Q: The target is nucleoside 2-deoxyribosyltransferase from Actinomycetes, with this sequence: MVTLTICGSARHRAAIHQTGRLLGDAGFVVLTPPLHRIDELTAGQPAEAKELAWKGATFAHLNRIVKADVVFIVNPDGYLGSSTTLELGYAVALGKLVGAMMPDANELARGVLFDLVLHCKEVDLAVAELTNRLSPMAGKWPRT
The starting antibody Fv, numbered sequentially along each chain, is: VH: QVQLQESGAEVMKPGASVKISCKATGYTSGSIYIEWVKQRPGHGLEWIGEIEIEESEAYYNEKFKGKATFTADTSSNTAYMQLSSLTSEDSAVYYCARWHEGTKYWGQGTTLTVSS VL: DIELTQSPATLSVTPGDSVSLSCRASQSIRNNLHWYQQKSHESPRLLIKYATTLLSGIPSRFSGSGSGTDFTLSINSVETEDFGMYFCQQGKSIPLTFGGGTKLEIK
Both the complexes and the binding outcomes discussed here are computed from models, not measured. After the heavy-chain S31G+E101Y replacement, is predicted binding to the target going down?

A: Yes, it is predicted to go down, by a large margin, so the parent sequence stays as it is. Heavy-chain S31 sits in CDR-H1. Its backbone pairs with the backbone of target V30, and its side chain hydrogen-bonds to V30's backbone and to T32. Heavy-chain E101, in CDR-H3, rests against target M1. With both replacements in place, the model no longer settles on a trustworthy arrangement, so no new contacts can be read. Glycine has no side chain to make the serine's hydrogen bonds, which may contribute, but the two changes come together and neither can be blamed alone.

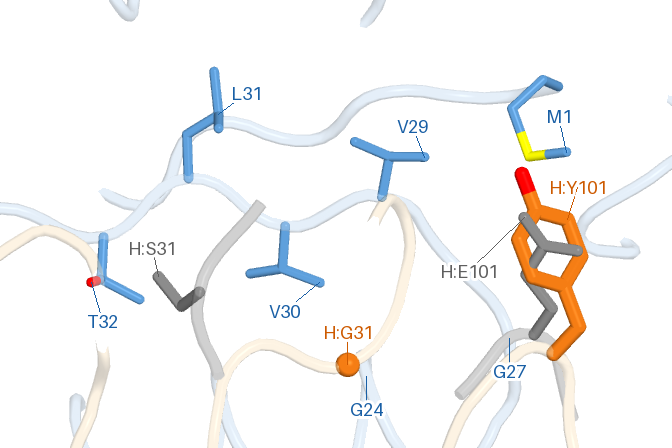
Close-up of heavy-chain S31G+E101Y, with old side chains in gray, new ones in orange and target residues M1, G24, G27, V29, V30, L31 and T32 in blue. These views use one predicted model apiece and draw its polar contacts as dashes; some don't hold up in repeat predictions, and the text doesn't count them.

Q: Would heavy-chain Y33H hurt how this binder sticks to the target?

A: Yes, it's predicted to hurt badly, and the parent sequence is kept. Y33 is in CDR-H1, where its ring lies against target H17, G20 and R21. With histidine there, the modelled complex again loses a reliable placement, so its contacts can't be compared. A likely reason is size: histidine keeps an aromatic ring but offers less surface to cover this patch.

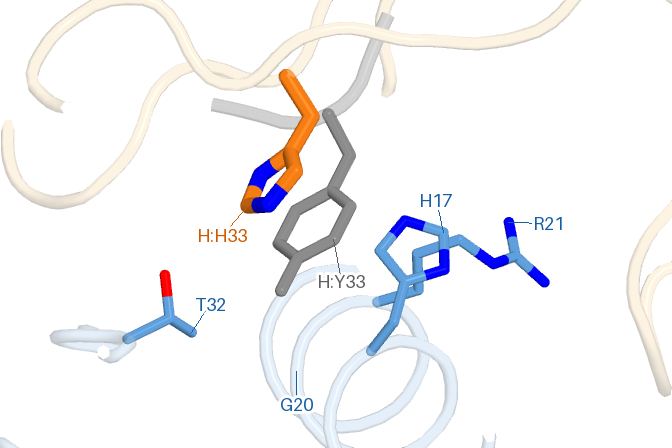
Close-up of heavy-chain Y33H with target residues H17, G20, R21 and T32.

Q: Comment on whether heavy-chain Y27L favours or disfavours binding to the target.

A: It does neither; predicted binding is about the same, and the parent sequence doesn't change. Y27 belongs to CDR-H1 but makes no steady contact with the target, and neither does the leucine. Swapping an aromatic side chain for an aliphatic one probably matters little where nothing on the target is being touched.

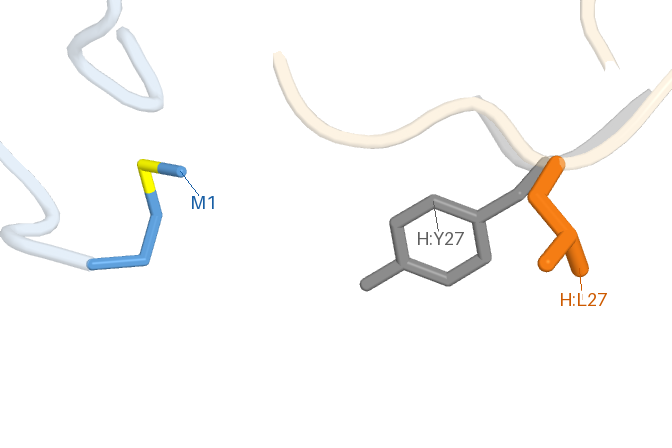
Close-up of heavy-chain Y27L with target residue M1.

Q: Does light-chain G91Y make the binder bind the target better?

A: No, predicted binding stays about the same, so the replacement isn't carried forward. G91, in CDR-L3, only grazes target R21 and L22. Tyrosine lies firmly against both. Nearby, light-chain N32 gains a hydrogen bond to target D124, while light-chain K92 gives up its contact with D124 and forms a salt bridge with E122. On paper that looks like a net gain, and the contacts don't explain why the prediction stays flat.

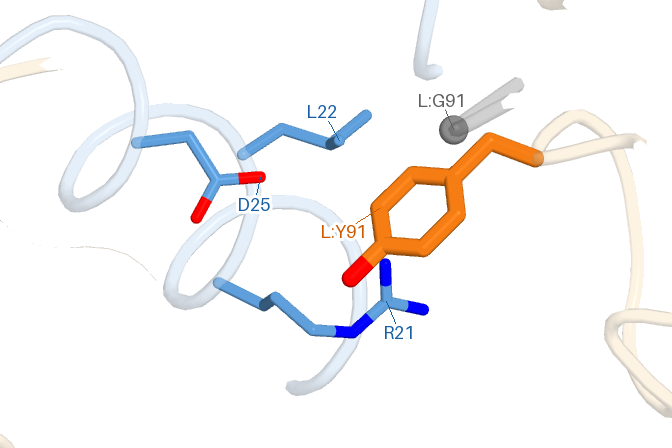
Close-up of light-chain G91Y with target residues R21, L22 and D25.

Q: Should the pair heavy-chain Y33W + light-chain N32Y be avoided?

A: No, it boosts predicted binding by a large margin, and the pair becomes part of the parent sequence. In CDR-H1, Y33 rests on target H17, G20 and R21; W33 instead covers H17 and T32 and hydrogen-bonds to T32. In CDR-L1, N32 hardly meets L22, whereas Y32 lies against L22 and D124 and its side chain hydrogen-bonds to D124's backbone.

There are costs: heavy-chain E50 loses its salt bridge with target R21, and S31 loses its side-chain bond to V30's backbone. Elsewhere, heavy-chain Y59 picks up R13, and E57 bonds to the backbone of H36. Both new side chains are larger aromatics that can also hydrogen-bond, which plausibly helps, but this design can't say how much each contributes.

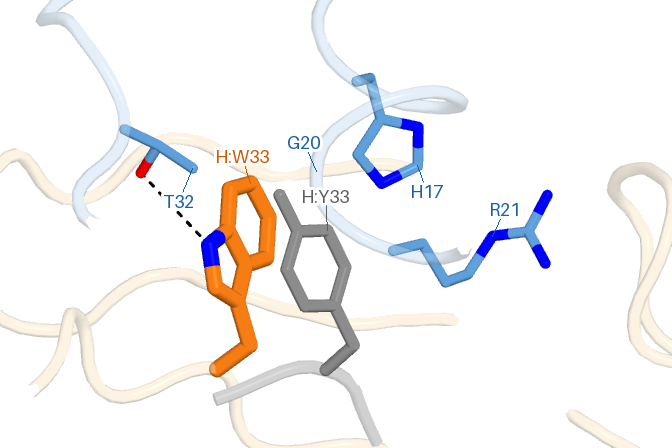
Close-up of heavy-chain Y33W with target residues H17, G20, R21 and T32.

Q: Is light-chain K49R an upgrade over the parent sequence for binding?

A: Yes, it's a predicted upgrade, plain but not dramatic, and it is carried forward. Position 49 is in the light-chain framework, beside CDR-L2. The lysine comes only loosely near target D25 and A26, while the arginine's side chain hydrogen-bonds to the backbone of both. Light-chain K92 also gains a salt bridge with D124. Against that, heavy-chain E50 loses its contact with H17, and both E55 and E57 lose hydrogen bonds to H36. Arginine keeps lysine's positive charge but can form more hydrogen bonds at once, which may be the advantage.

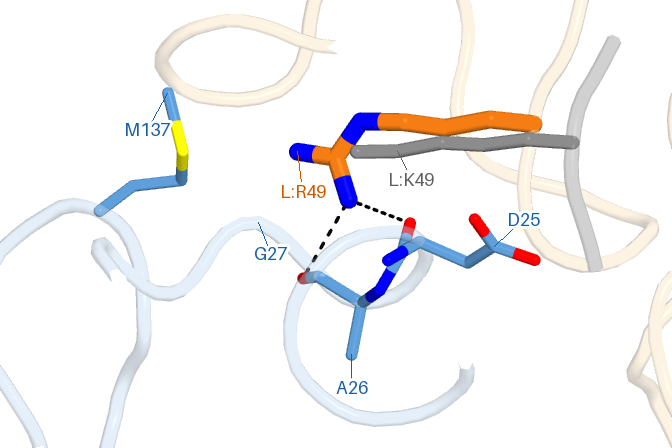
Close-up of light-chain K49R with target residues D25, A26, G27 and M137.

Q: After heavy-chain W33Y, which puts the original tyrosine back, is predicted binding going down?

A: Yes, it is predicted to go down sharply, so the parent sequence keeps W33. The tyrosine returns to target H17, G20 and R21 and gives up both the contact and the hydrogen bond with T32. Heavy-chain E50 regains H17 and R21, but Y59 loses R13 and light-chain K92 loses its salt bridge with D124. Because only this residue changes, the design isolates the tryptophan's value while light-chain Y32 is present. The larger aromatic surface, reaching T32, is the likely reason.

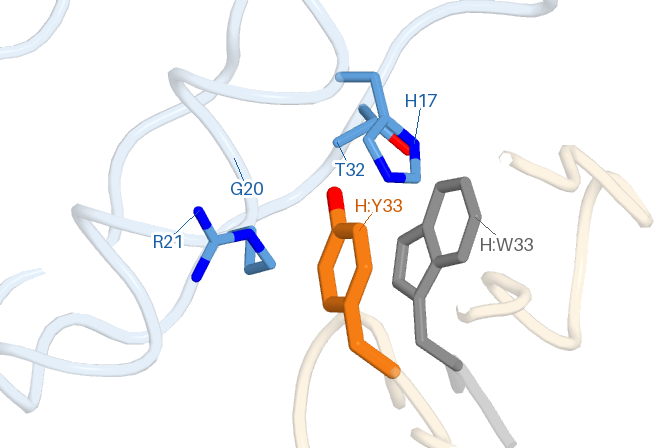
Close-up of heavy-chain W33Y with target residues H17, G20, R21 and T32.

Q: Would heavy-chain S56G hurt how this binder sticks to the target?

A: No, likely no real effect; the prediction is about level and the parent sequence stands. S56, in CDR-H2, uses its backbone to hydrogen-bond with target R37. The glycine shows no steady contact. Meanwhile heavy-chain S29 comes to rest on V29, and E57 bonds to the backbone of L35. The serine's side chain wasn't making the lost bond, so removing it may cost little.

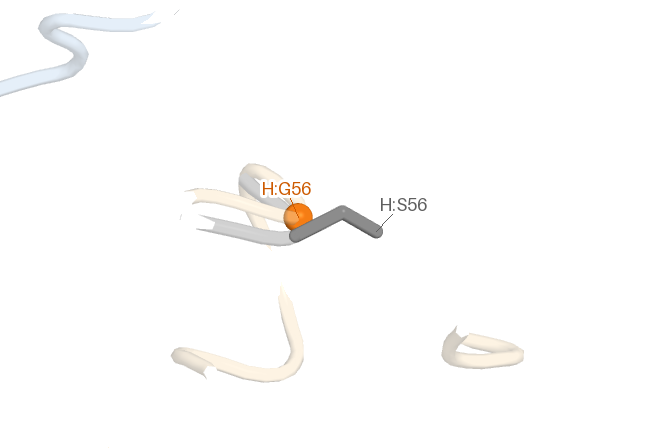
Close-up of heavy-chain S56G, with no target residue close enough to be drawn.

Q: Comment on whether heavy-chain E101Q + light-chain G91T favours or disfavours binding to the target.

A: It disfavours binding, by a plain margin in the prediction, and the parent sequence is unchanged. In CDR-H3, glutamine rests on target M1 just as E101 does. In CDR-L3, G91's backbone bond to R21 gives way to a hydrogen bond between T91 and D25. Light-chain K92 also loses its salt bridge with D124, which could account for part of the drop. Heavy-chain E50 and E57 gain contacts with H17 and L35, evidently not enough to compensate. The two replacements can't be separated here.

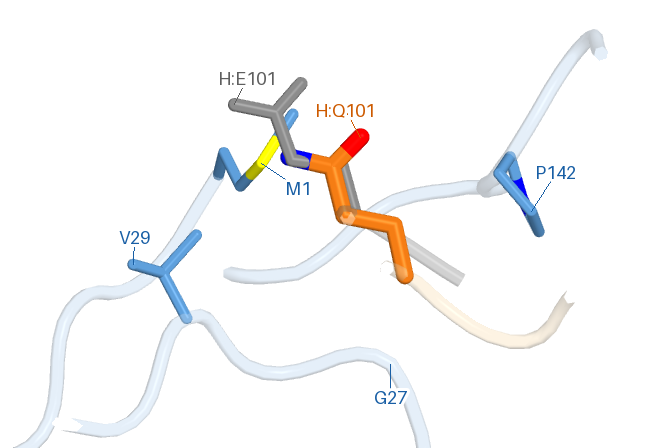
Close-up of heavy-chain E101Q with target residues M1, G27, V29 and P142.

Q: Does heavy-chain S31M make the binder bind the target better?

A: No, it is predicted to bind worse, and S31 stays in the parent sequence. The serine pairs backbone to backbone with target V30, and its side chain hydrogen-bonds to T32. Methionine loses all of that and rests on L31 and T32 instead. The neighbouring W33 also loses its contact and hydrogen bond with T32. Methionine's nonpolar side chain can't replace the hydroxyl's hydrogen bonds, which probably explains some of the loss.

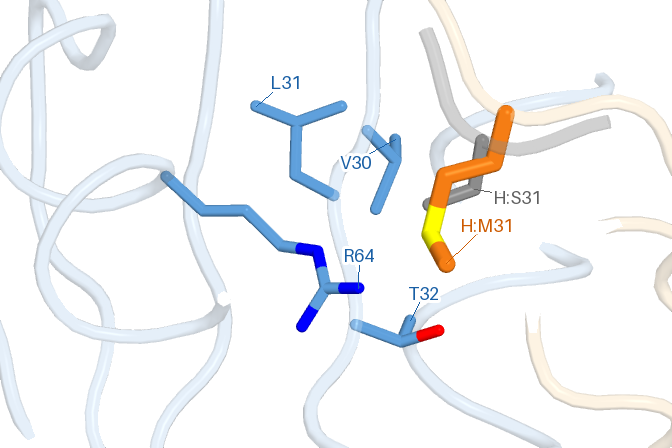
Close-up of heavy-chain S31M with target residues V30, L31, T32 and R64.

Q: Should heavy-chain H100Q be avoided?

A: No, it gives a plain boost in predicted binding, and it joins the parent sequence. The contacts hardly explain why. Position 100 is in CDR-H3, and neither the histidine nor the glutamine touches the target steadily. The only change noted is heavy-chain S29 settling against target V29, too little to build a reason on.

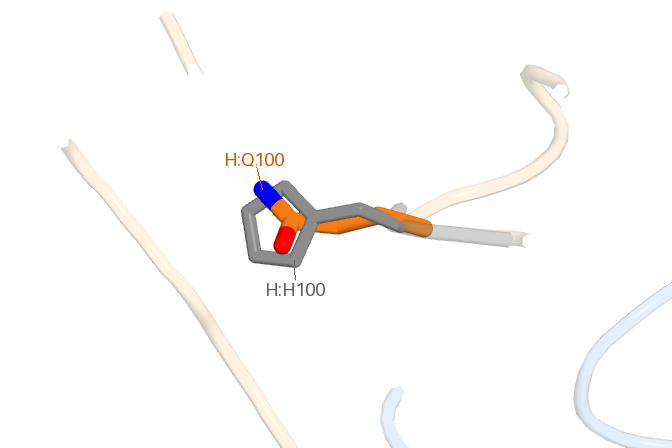
Close-up of heavy-chain H100Q, with no target residue close enough to be drawn.

Q: With Q100 now in place, is heavy-chain W33Y an upgrade over the parent sequence for binding?

A: No, it's a large predicted downgrade, so W33 remains. Once more the tyrosine turns to target H17, G20 and R21 and leaves T32. S31 loses its backbone pairing with V30 and its side-chain bond to T32's backbone, while heavy-chain E35 now sits near D25, another negative charge. E50 does recover a salt bridge with R21, yet that doesn't rescue the prediction. As before, the smaller aromatic seems unable to do the tryptophan's job.

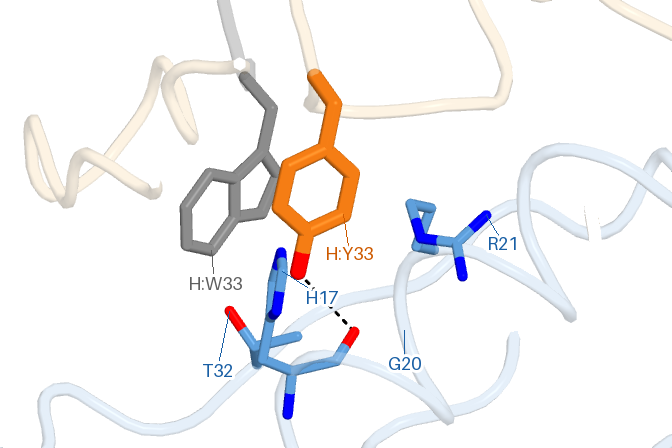
Close-up of heavy-chain W33Y, in the parent carrying Q100, with target residues H17, G20, R21 and T32.

Q: After heavy-chain W33Y+E57N, is predicted binding going down?

A: Yes, far down, and the parent sequence is kept. W33 is the CDR-H1 residue on target H17 and T32. E57, in CDR-H2, rests on L35, and its side chain hydrogen-bonds to L35's backbone. With both replaced, the model gives no dependable arrangement to read. W33Y alone already brings a large predicted loss, so this design says little about asparagine at position 57.

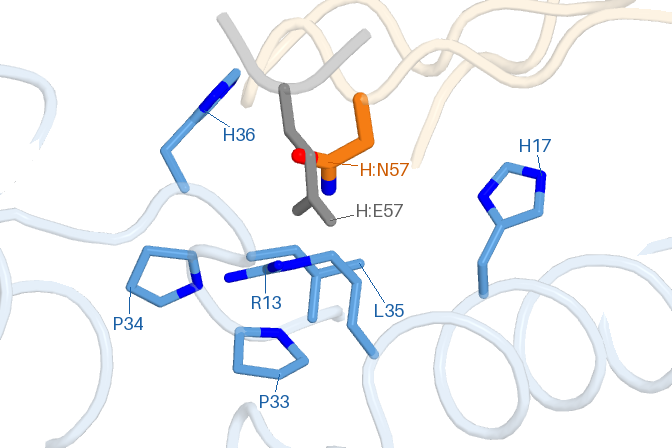
Close-up of heavy-chain E57N with target residues R13, H17, P33, P34, L35 and H36.

Q: Would light-chain G91T, on its own, hurt how this binder sticks to the target?

A: Yes, it's predicted to hurt, by a plain margin, and G91 stays. The contacts point the other way: T91 keeps the backbone hydrogen bond to target R21 and adds one to D25, while light-chain Y50 gains a bond to A26's backbone. So the loss is unexplained. Bulk alone is a poor answer, since the much larger tyrosine is predicted neutral here in the starting design.

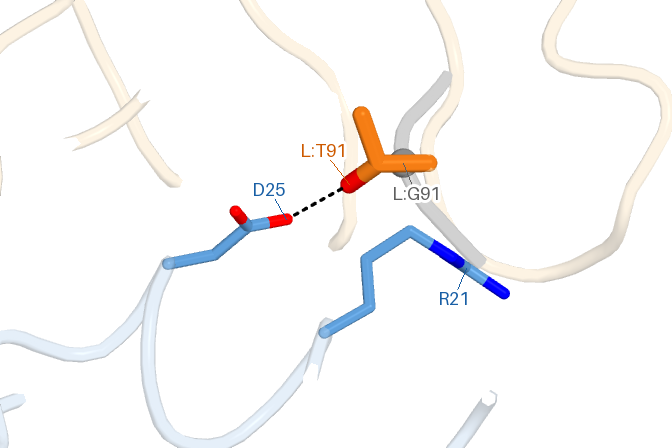
Close-up of light-chain G91T with target residues R21 and D25.

Q: Comment on whether heavy-chain W33Y + light-chain G91T favours or disfavours binding to the target.

A: It disfavours binding strongly in the prediction, leaving the parent sequence unchanged. Y33 goes back to target H17, G20 and R21 without T32, and T91 keeps only its backbone bond to R21. New salt bridges appear, from heavy-chain E50 to R21 and from E57 to R37, but Y59 loses R13. Each replacement alone is already predicted to weaken binding, W33Y much more so, and the added charge pairs don't offset that.

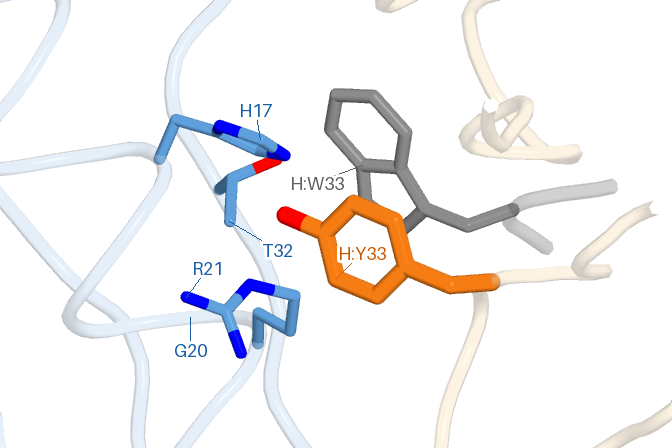
Close-up of heavy-chain W33Y, from the design that also carries light-chain G91T, with target residues H17, G20, R21 and T32.

Q: Does heavy-chain E55K make the binder bind the target better?

A: No, it's predicted to bind worse, and E55 is retained. In CDR-H2, the glutamate rests on target P34 and H36, bonds to H36 through its backbone and forms a salt bridge with R64. The lysine reaches T32 with hydrogen bonds and touches P33 and P34, but its positive charge now sits near positive R64. W33 loses T32, and Y59 loses R13. Reversing the charge beside an arginine is the likely problem.

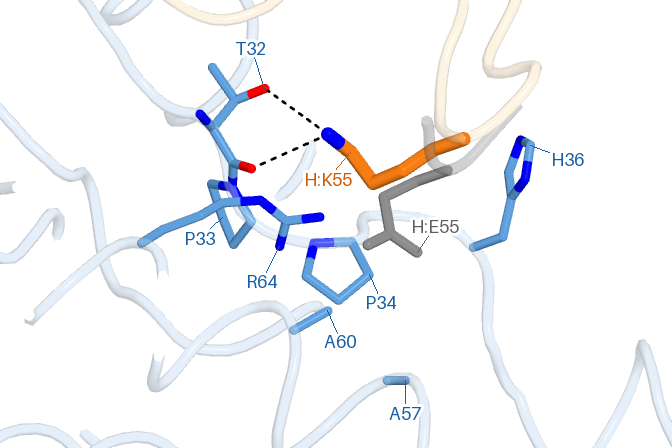
Close-up of heavy-chain E55K with target residues T32, P33, P34, H36, A57, A60 and R64.

Q: Which sequence does that leave as the overall best?

A: The parent sequence carrying heavy-chain Y33W and H100Q with light-chain N32Y and K49R, predicted to bind far better than the starting design: VH: QVQLQESGAEVMKPGASVKISCKATGYTSGSIWIEWVKQRPGHGLEWIGEIEIEESEAYYNEKFKGKATFTADTSSNTAYMQLSSLTSEDSAVYYCARWQEGTKYWGQGTTLTVSS VL: DIELTQSPATLSVTPGDSVSLSCRASQSIRNYLHWYQQKSHESPRLLIRYATTLLSGIPSRFSGSGSGTDFTLSINSVETEDFGMYFCQQGKSIPLTFGGGTKLEIK

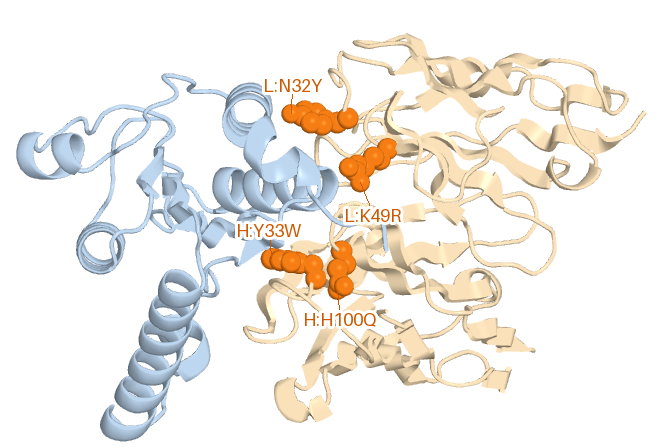
The whole final complex, target in pale blue and binder in pale orange, with the side chains that differ from the start shown as orange spheres.

Q: So what does this target want from a binder?

A: The predictions favor a large aromatic at heavy-chain 33, specifically tryptophan, over target H17 and T32. Tyrosine there is much worse every time it is tried, and histidine fails in the starting design. Beside it, heavy-chain 31 suits a small side chain that can hydrogen-bond, meeting V30 and T32; methionine is worse, and glycine is seen only alongside another change.

CDR-H2 calls for negative charge facing the target's arginines. E54 and E55 both pair with R64, and a lysine at 55 is predicted to cost binding. E50 and E57 also make contacts, but neither is tested on its own.

On the light chain, Y32 covers L22 and D124, though its benefit is never separated from W33's. Positive R30 and K92 suit the negative D124. Arginine at 49 is favored over lysine, although its bonds to D25 and A26 don't stand out in the final model. Position 91 is best left as glycine: threonine is predicted to hurt, and tyrosine brings no gain.

Heavy-chain 27 and 56 look tolerant of the single changes tried. Glutamine at heavy-chain 100 is favored for reasons the contacts don't reveal. Above all, the predictions advise against shrinking W33, putting positive charge near R64, or trading S31's hydrogen bonds for greasy contact.